# Fitting a helical minibinder to a peptidyl-prolyl cis-trans isomerase

This site on a peptidyl-prolyl cis-trans isomerase mixes aromatic and aliphatic side chains with charged, mostly acidic ones. A binder has to cover the greasy surface without stranding those charges away from water, using side chains mounted on fairly rigid helices. Every structure and outcome here is a model's prediction, not a laboratory measurement.

Target sequence: MKDKSVESGGNAGMPAADDNMTMTIHFTLRLEDGTEVDTTRGKRPAEFVFGDGNLPPGFEKPIRGMHPGETRVSEVTPEHAFGPWNPQNVQKLKRSDFEDQEALEEGVVMSFADPTGGGELPGVIRSVDEQQVEVDFNHPLAGRTLTFEVEVLEVTPTTTH

Starting binder: SPEEIKQAKLQKRADEEFEKIVAKAYDAKEKIKAGEITKEETQKLNKKYIREFLEIQLEIVKQGANKDVKKSIYFKIFLLYFLSYLMQ

Here is the predicted structure of the unmutated complex.
Amino acid sequence: MKDKSVESGGNAGMPAADDNMTMTIHFTLRLEDGTEVDTTRGKRPAEFVFGDGNLPPGFEKPIRGMHPGETRVSEVTPEHAFGPWNPQNVQKLKRSDFEDQEALEEGVVMSFADPTGGGELPGVIRSVDEQQVEVDFNHPLAGRTLTFEVEVLEVTPTTTH
Amino acid sequence: SPEEIKQAKLQKRADEEFEKIVAKAYDAKEKIKAGEITKEETQKLNKKYIREFLEIQLEIVKQGANKDVKKSIYFKIFLLYFLSYLMQ
């Protein structure tokens, strides 16, 4: 008999991060060079439902099996976070098509009509010259390896068990 | 200096407006838990909040925000996408 249904966790009786658990966490997200992108420390913790498919696997997988009070630091590659940076997502647009010429600066995020009719897409101004504006439509963290630090504060069944 | 004071005011505005949006997002999450709004309604609100912050960015840039303030706003926009995802 090869039934492996016996629980092997060392923390019997403690809830663990697993599907359909409501998670309360502190996290810190950093770029590979150590630049802090975001943190919940000193602020309100984040709350989410584990396993509902909304969190990318690279961020959800390191949390699985964690108990309240535990801290974990993991590295998340682009494949498991926000995907590769794709040069085809950089577009050159006519400068004259922009209403607000004073706002055309490198690093400004603007909203653009989605040609597929799905609404609007954010893009960041990559460069500006006399005739063209180069806009990057990649996710801001595309192509980046991230450090994901997480501390689990609470784990409770989502249906208010 | 007058320039440093100006940039500090612009940064403070960015921080304050960001925190207002974060507070609205958490309020929407509580309403979902109470059954007062749907997941679809929350997604529409989150899209609205991100658009609101993009407009604030444009105002701050037009007031002469420097590279550091623009970078701070850029990462705050990332946070809105990430927080929106966690709040679903």

The binder has three helices. Helix 1 lies beside target R44 to E47, helix 2 crosses target V108 and V109, and helix 3 presents a long hydrophobic face. Each design edits the current lead, meaning the best binder so far.

## Design 1: K70->I

Binder K70, in helix 3, forms a salt bridge with target E105. The prediction places K70->I below the current lead, so the starting binder stays. Isoleucine rests against target E105 and V108, and the binder shifts its pose. Here the added nonpolar contact apparently does not repay the lost charge pair.

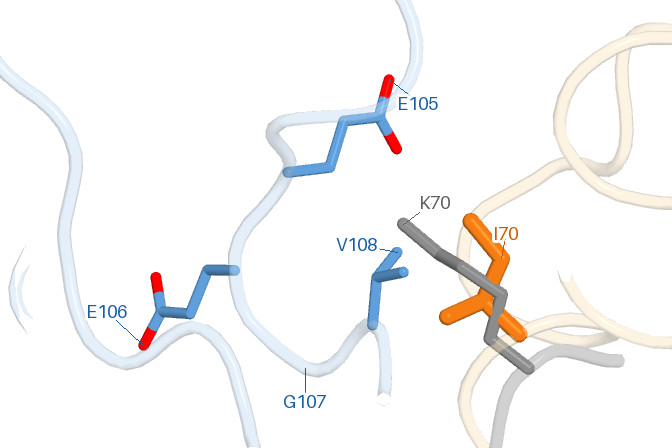
K70->I, with the old side chain gray, the new one orange, and target E105, E106, G107 and V108 blue. In every panel, a dashed line is a polar contact in that particular model; the description keeps to bonds found in a majority of the models.

## Design 2: F75->L and F78->L

In helix 3, binder F75 touches target V37, while F78 lies against target P140 and L141. Versus the current lead, the double edit is predicted to bind better, and both leucines are carried forward.

Binder L75 meets target T35, and L78 keeps its partners while adding target L31. Binder Y74 also gains a hydrogen bond to target R144. Leucine stays hydrophobic with less bulk, which may help the helix settle, but neither edit can be credited alone.

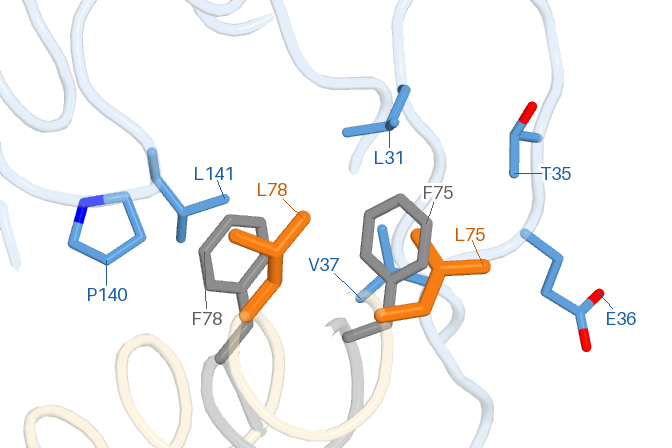
F75->L and F78->L among target L31, T35, E36, V37, P140 and L141.

## Design 3: L79->A

Binder L79, in helix 3, presses against target D38. On this target, L79->A is a large predicted improvement, and it joins the current lead.

Alanine touches both V37 and D38 of the target, and binder E19 and E30 gain salt bridges to target K43 and R44, respectively. A likely reading is that leucine crowds a charged residue that prefers water, whereas a methyl group lets the helix approach. Alanine also favors helical structure.

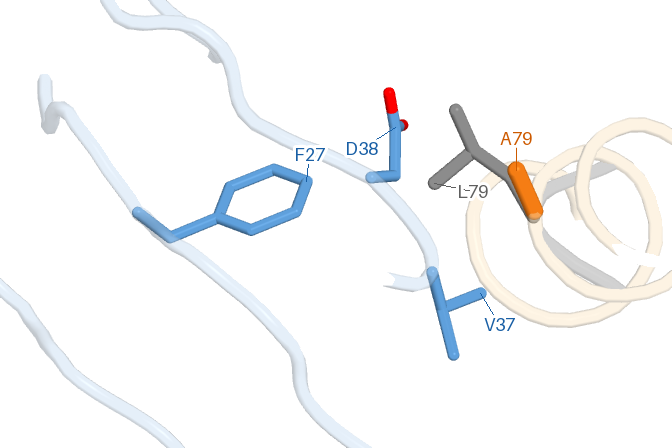
L79->A beside target F27, V37 and D38.

## Design 4: E30->D

Binder E30, in helix 1, pairs with target R44 but sits near the like charge of target E47. E30->D is expected to make the binder hold the target about as well, and is not kept. The shorter aspartate retains the bridge and avoids the neighboring acid. Any relief may be small, or offset by aspartate's lower helix preference.

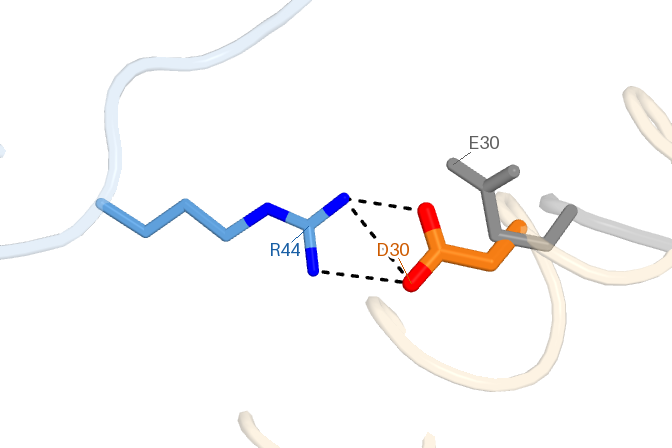
E30->D next to target R44.

## Design 5: E19->Y, G35->S and Y81->R

Binder E19 in helix 1 pairs with target K43, loop residue G35 has no stable partner, and Y81 in helix 3 covers target P122 and P140. Following these edits, predicted binding is greatly reduced, and all are dropped.

Neither Y19 nor S35 holds on to the target, and R81 keeps only the P140 contact. Polar links from binder Y26, E30 and Y74 also disappear. Aromatic rings suit proline surfaces, so a charge at position 81 is a plausible culprit, though it is not tested alone.

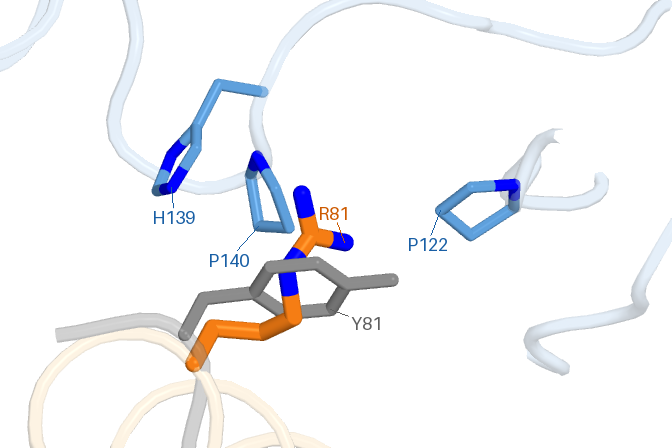
Y81->R with target P122, H139 and P140.

## Design 6: Y26->N and Y85->I

Binder Y26 in helix 1 lies along target R44 and hydrogen-bonds to the backbone of R44 and P45. Binder Y85 in helix 3 touches target P56 and F82. Modelling places the pair about level with the current lead, which keeps its tyrosines.

N26 still touches target R44 but loses the hydrogen bonds, while I85 reaches target L55, P56 and F82. Neither ring seems essential, although a gain could be masking a loss.

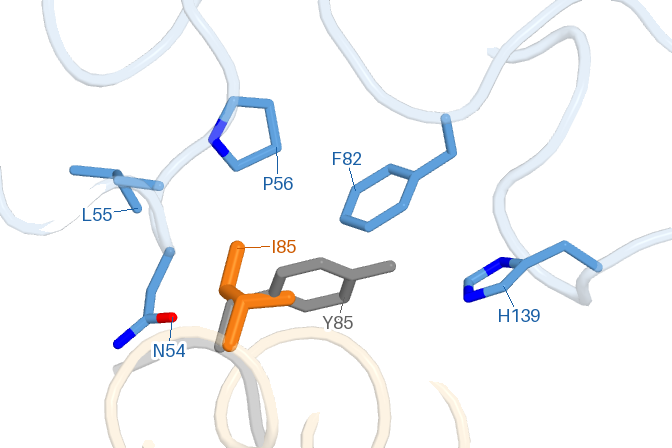
Y85->I among target N54, L55, P56, F82 and H139.

## Design 7: R51->L, L78->M and A79->H

Binder R51 in helix 2 bridges to target E120. In helix 3, L78 meets target P140 and L141, and A79 meets target V37 and D38. Versus the current lead, this combination is predicted to bind far worse and is set aside.

L51 only grazes target S111 and E120, M78 adds target V37, and H79 hydrogen-bonds to target D38. Binder E19 and E30 lose the bridges that appeared with alanine. Renewed crowding at position 79 would fit, but the missing charge at 51 or the methionine could contribute.

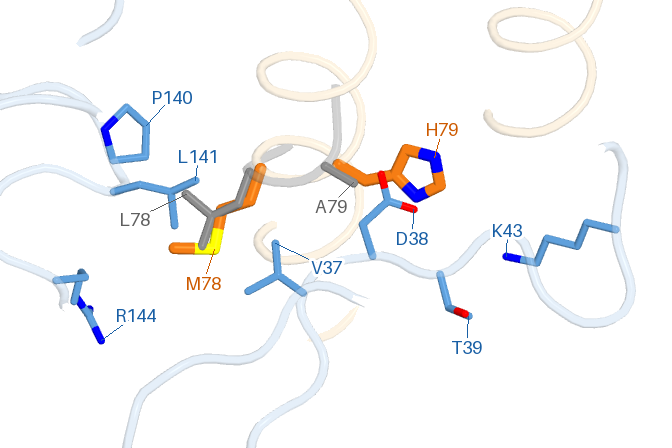
L78->M and A79->H near target V37, D38, K43, P140, L141 and R144.

## Design 8: I77->L

Binder I77, in helix 3, sits against target V109. The computed verdict on I77->L is a probable impairment, so isoleucine stays. Leucine touches the same valine, while binder Y26 loses its hydrogen bond to the backbone of target P45. The local contacts do not explain the result, though side-chain branching may affect the fit.

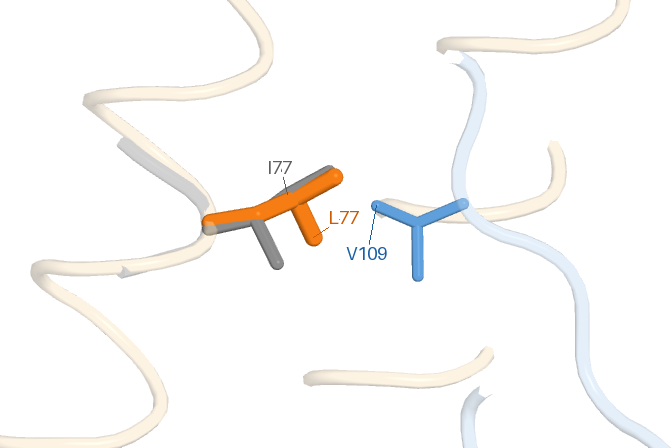
I77->L against target V109.

## Design 9: E19->D

Binder E19 reaches from helix 1 to pair with target K43. E19->D makes no clear difference to modelled binding and is not adopted. Aspartate, one carbon shorter, has no lasting target contact, which suggests that this salt bridge contributes little.

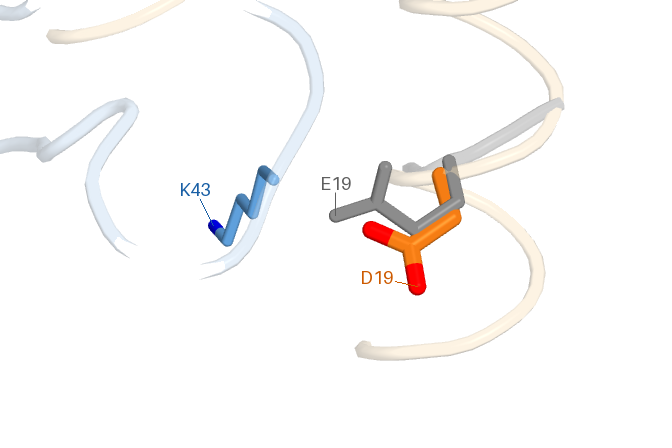
E19->D near target K43.

## Design 10: K39->S

Binder K39, in helix 2, donates a hydrogen bond to target N54. Following K39->S, predicted binding is essentially unaltered, and lysine remains. Serine no longer engages the target. Water may replace the lost bond at little cost.

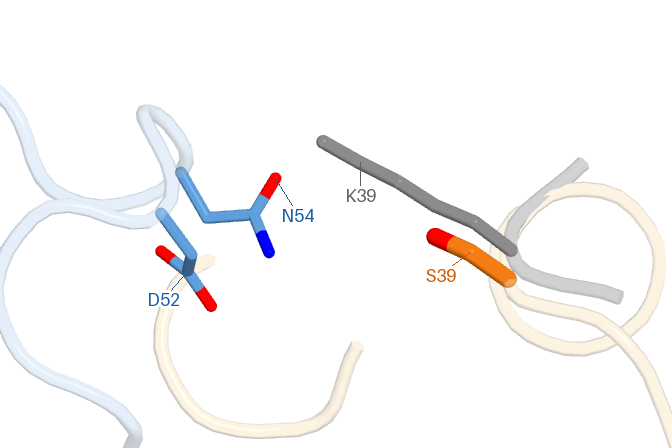
K39->S with target D52 and N54.

## Design 11: Y26->W and L86->F

Binder Y26 hydrogen-bonds to the target backbone at R44 and P45, and L86, late in helix 3, nestles among target F27, F48 and L55. The prediction puts these edits roughly level with the current lead, so neither is kept.

W26 lies against target R44 and P45 without hydrogen bonds, and F86 adds target A46, while binder E19 loses its bridge. There appears to be room for larger rings, with no net reward.

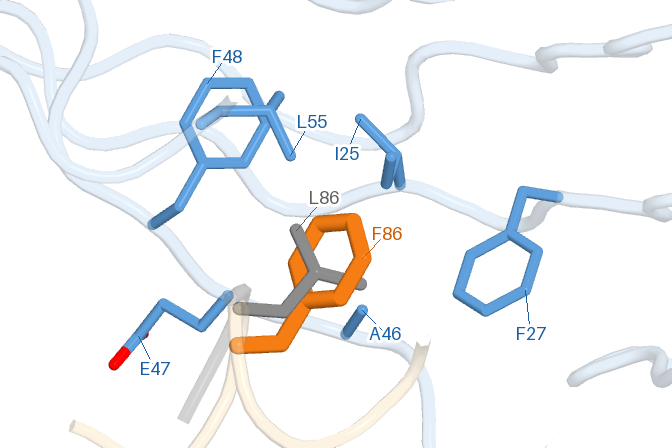
L86->F among target I25, F27, A46, E47, F48 and L55.

## Design 12: Y26->M

Binder Y26, which leans on target R44 and bonds to the nearby backbone, now changes alone. Versus the current lead, Y26->M is expected to bind about equally well, and tyrosine stays. Methionine preserves only the contact with target R44. Asparagine and tryptophan also preserve it, so that contact may suffice without the hydrogen bonds.

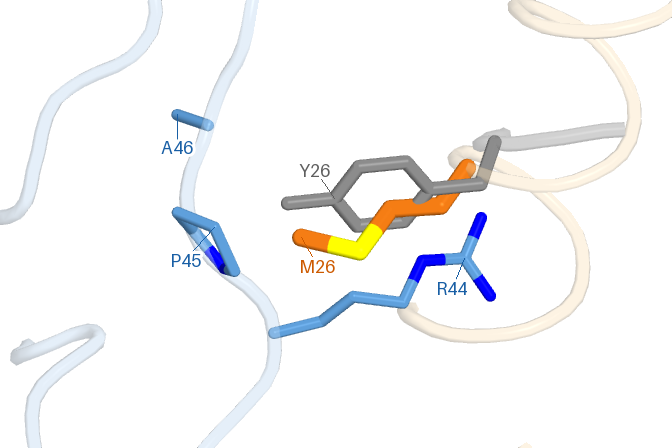
Y26->M alongside target R44, P45 and A46.

## Design 13: F82->L and L83->N

In helix 3, binder F82 occupies a pocket formed by target F27, L29, F59, F148 and the target's own F82. Binder L83 touches target F27. On this target, the pair is a predicted impairment and is discarded.

L82 keeps target L29 and F82 and picks up V37 and L141, but loses the other aromatic partners. N83 trades its nonpolar contact for a hydrogen bond to target D38. Poorer filling of the pocket is a likely cause, although the two effects cannot be separated.

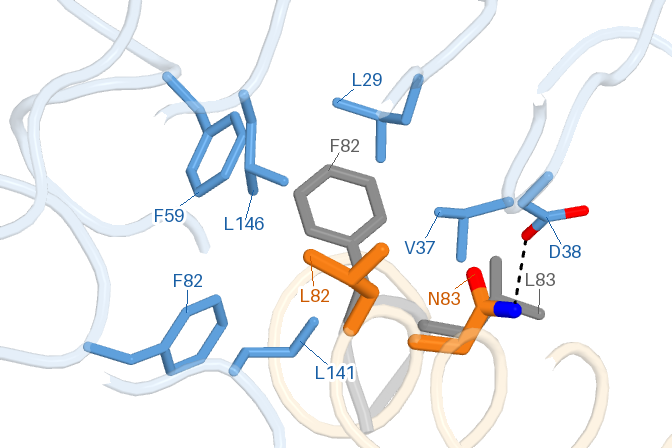
F82->L and L83->N with target L29, V37, D38, F59, F82 and L141.

## Design 14: R51->K and L86->I

Binder R51 pairs with target E120, and binder L86 contacts target F27, F48 and L55. Together the edits leave computed binding about the same, and the current lead stands. K51 keeps the salt bridge and also lies against E120, while I86 retains only target F27. Either positive residue seems to serve at 51, though opposing effects could cancel.

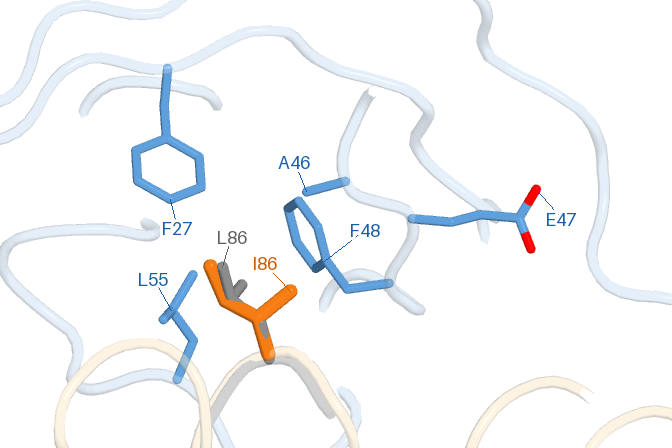
L86->I beside target F27, A46, E47, F48 and L55.

## Design 15: A25->M, R51->K and K70->I

Binder A25 in helix 1 has no persistent target contact, while R51 and K70 bridge to target E120 and E105. Following these edits, predicted binding is enhanced, and all three enter the current lead.

M25 still has no regular partner, K51 holds target E120, and I70 fits against target E105, G107 and V108. Recall that K70->I alone fares worse in the starting binder. The intervening changes to helix 3 may seat isoleucine differently, or the companion edits may outweigh its cost. The gain belongs to the combination.

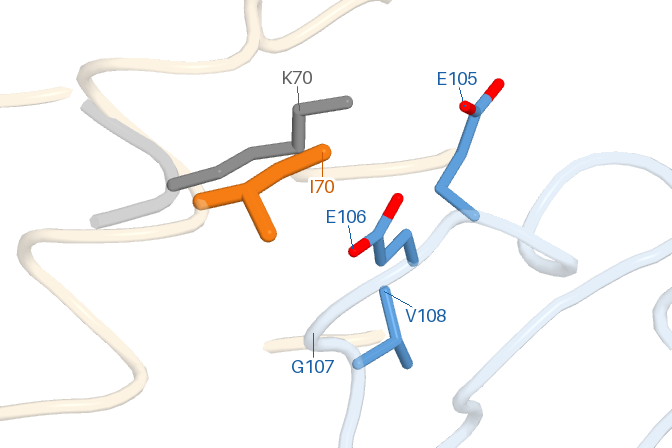
K70->I beside target E105, E106, G107 and V108.

## Design 16: A23->D, L54->M and A79->G

Binder A23 in helix 1 brushes target R44, L54 in helix 2 touches target V109, and A79 meets target V37 and D38. Modelling places this set about level with the current lead, and it is not retained.

D23 finds no stable partner, M54 adds target S111, and G79 only skims V37 and D38. Tolerance of glycine fits the idea that smallness matters most at position 79.

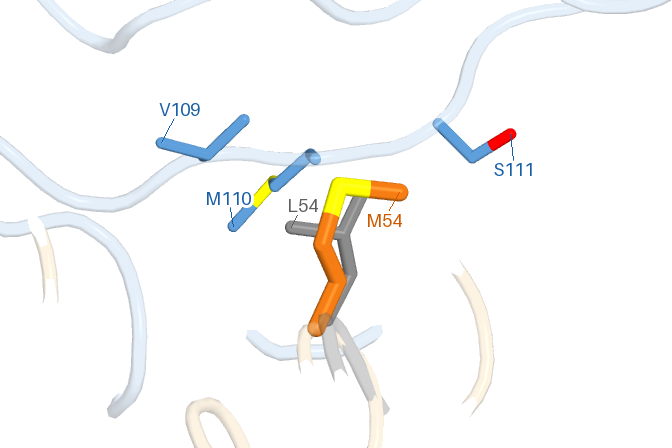
L54->M over target V109, M110 and S111.

## Design 17: L58->K

Binder L58, in helix 2, rests on target M110. Versus the current lead, L58->K is predicted to bind about equally well, so leucine stays. Lysine leaves M110, touches target A103 and bridges to target D100, apparently an even trade of hydrophobic contact for charge pairing.

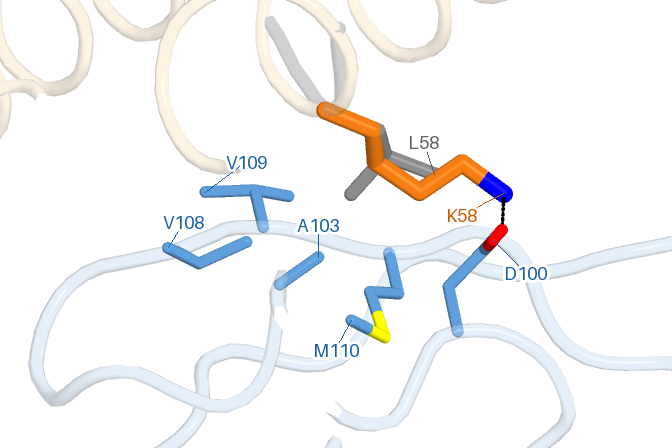
L58->K among target D100, A103, V108, V109 and M110.

## The resulting binder

Design 15 is the best of the series. It carries A25->M, R51->K, K70->I, F75->L, F78->L and L79->A, and is predicted to bind far better than the start, with a confidently modelled interface.

Final sequence: SPEEIKQAKLQKRADEEFEKIVAKMYDAKEKIKAGEITKEETQKLNKKYIKEFLEIQLEIVKQGANKDVIKSIYLKILALYFLSYLMQ

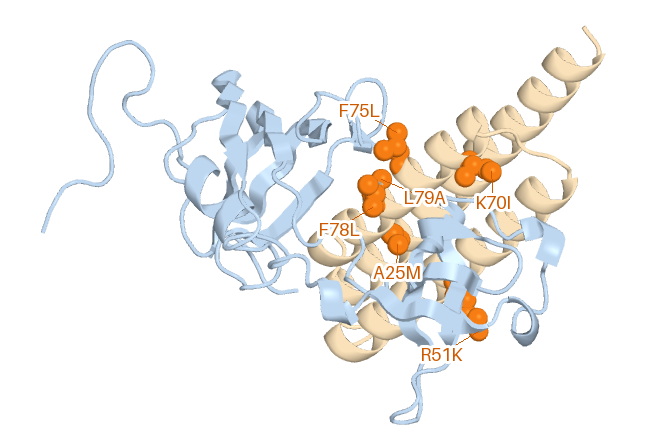
The final complex, with the target pale blue, the binder pale orange and side chains that differ from the start as orange spheres.

## What this target wants

The predictions favor a closely fitted hydrophobic face on helix 3. The clearest preference is for a small residue at binder position 79, opposite target V37 and D38. Around it, they favor leucines at 75 and 78 as a pair, and isoleucine over leucine at 77. Combined edits suggest keeping Y81 against the target's prolines, binder F82 in the aromatic pocket and a nonpolar residue at 83. Positions 85 and 86 appear to accept other hydrophobic shapes.

In helix 2, the favored designs keep a positive charge at 51 facing target E120, while binder L54, Q57 and V61 cover the strand at target V108 and V109. Isoleucine at 70 appears in a favored design only alongside M25 and K51. The polar contacts from binder positions 19, 26 and 39 each look dispensable. The predictions argue against bulk at 79 and, less directly, against trading the hydrophobic contacts at 81 to 83 for a charge or an extra hydrogen bond.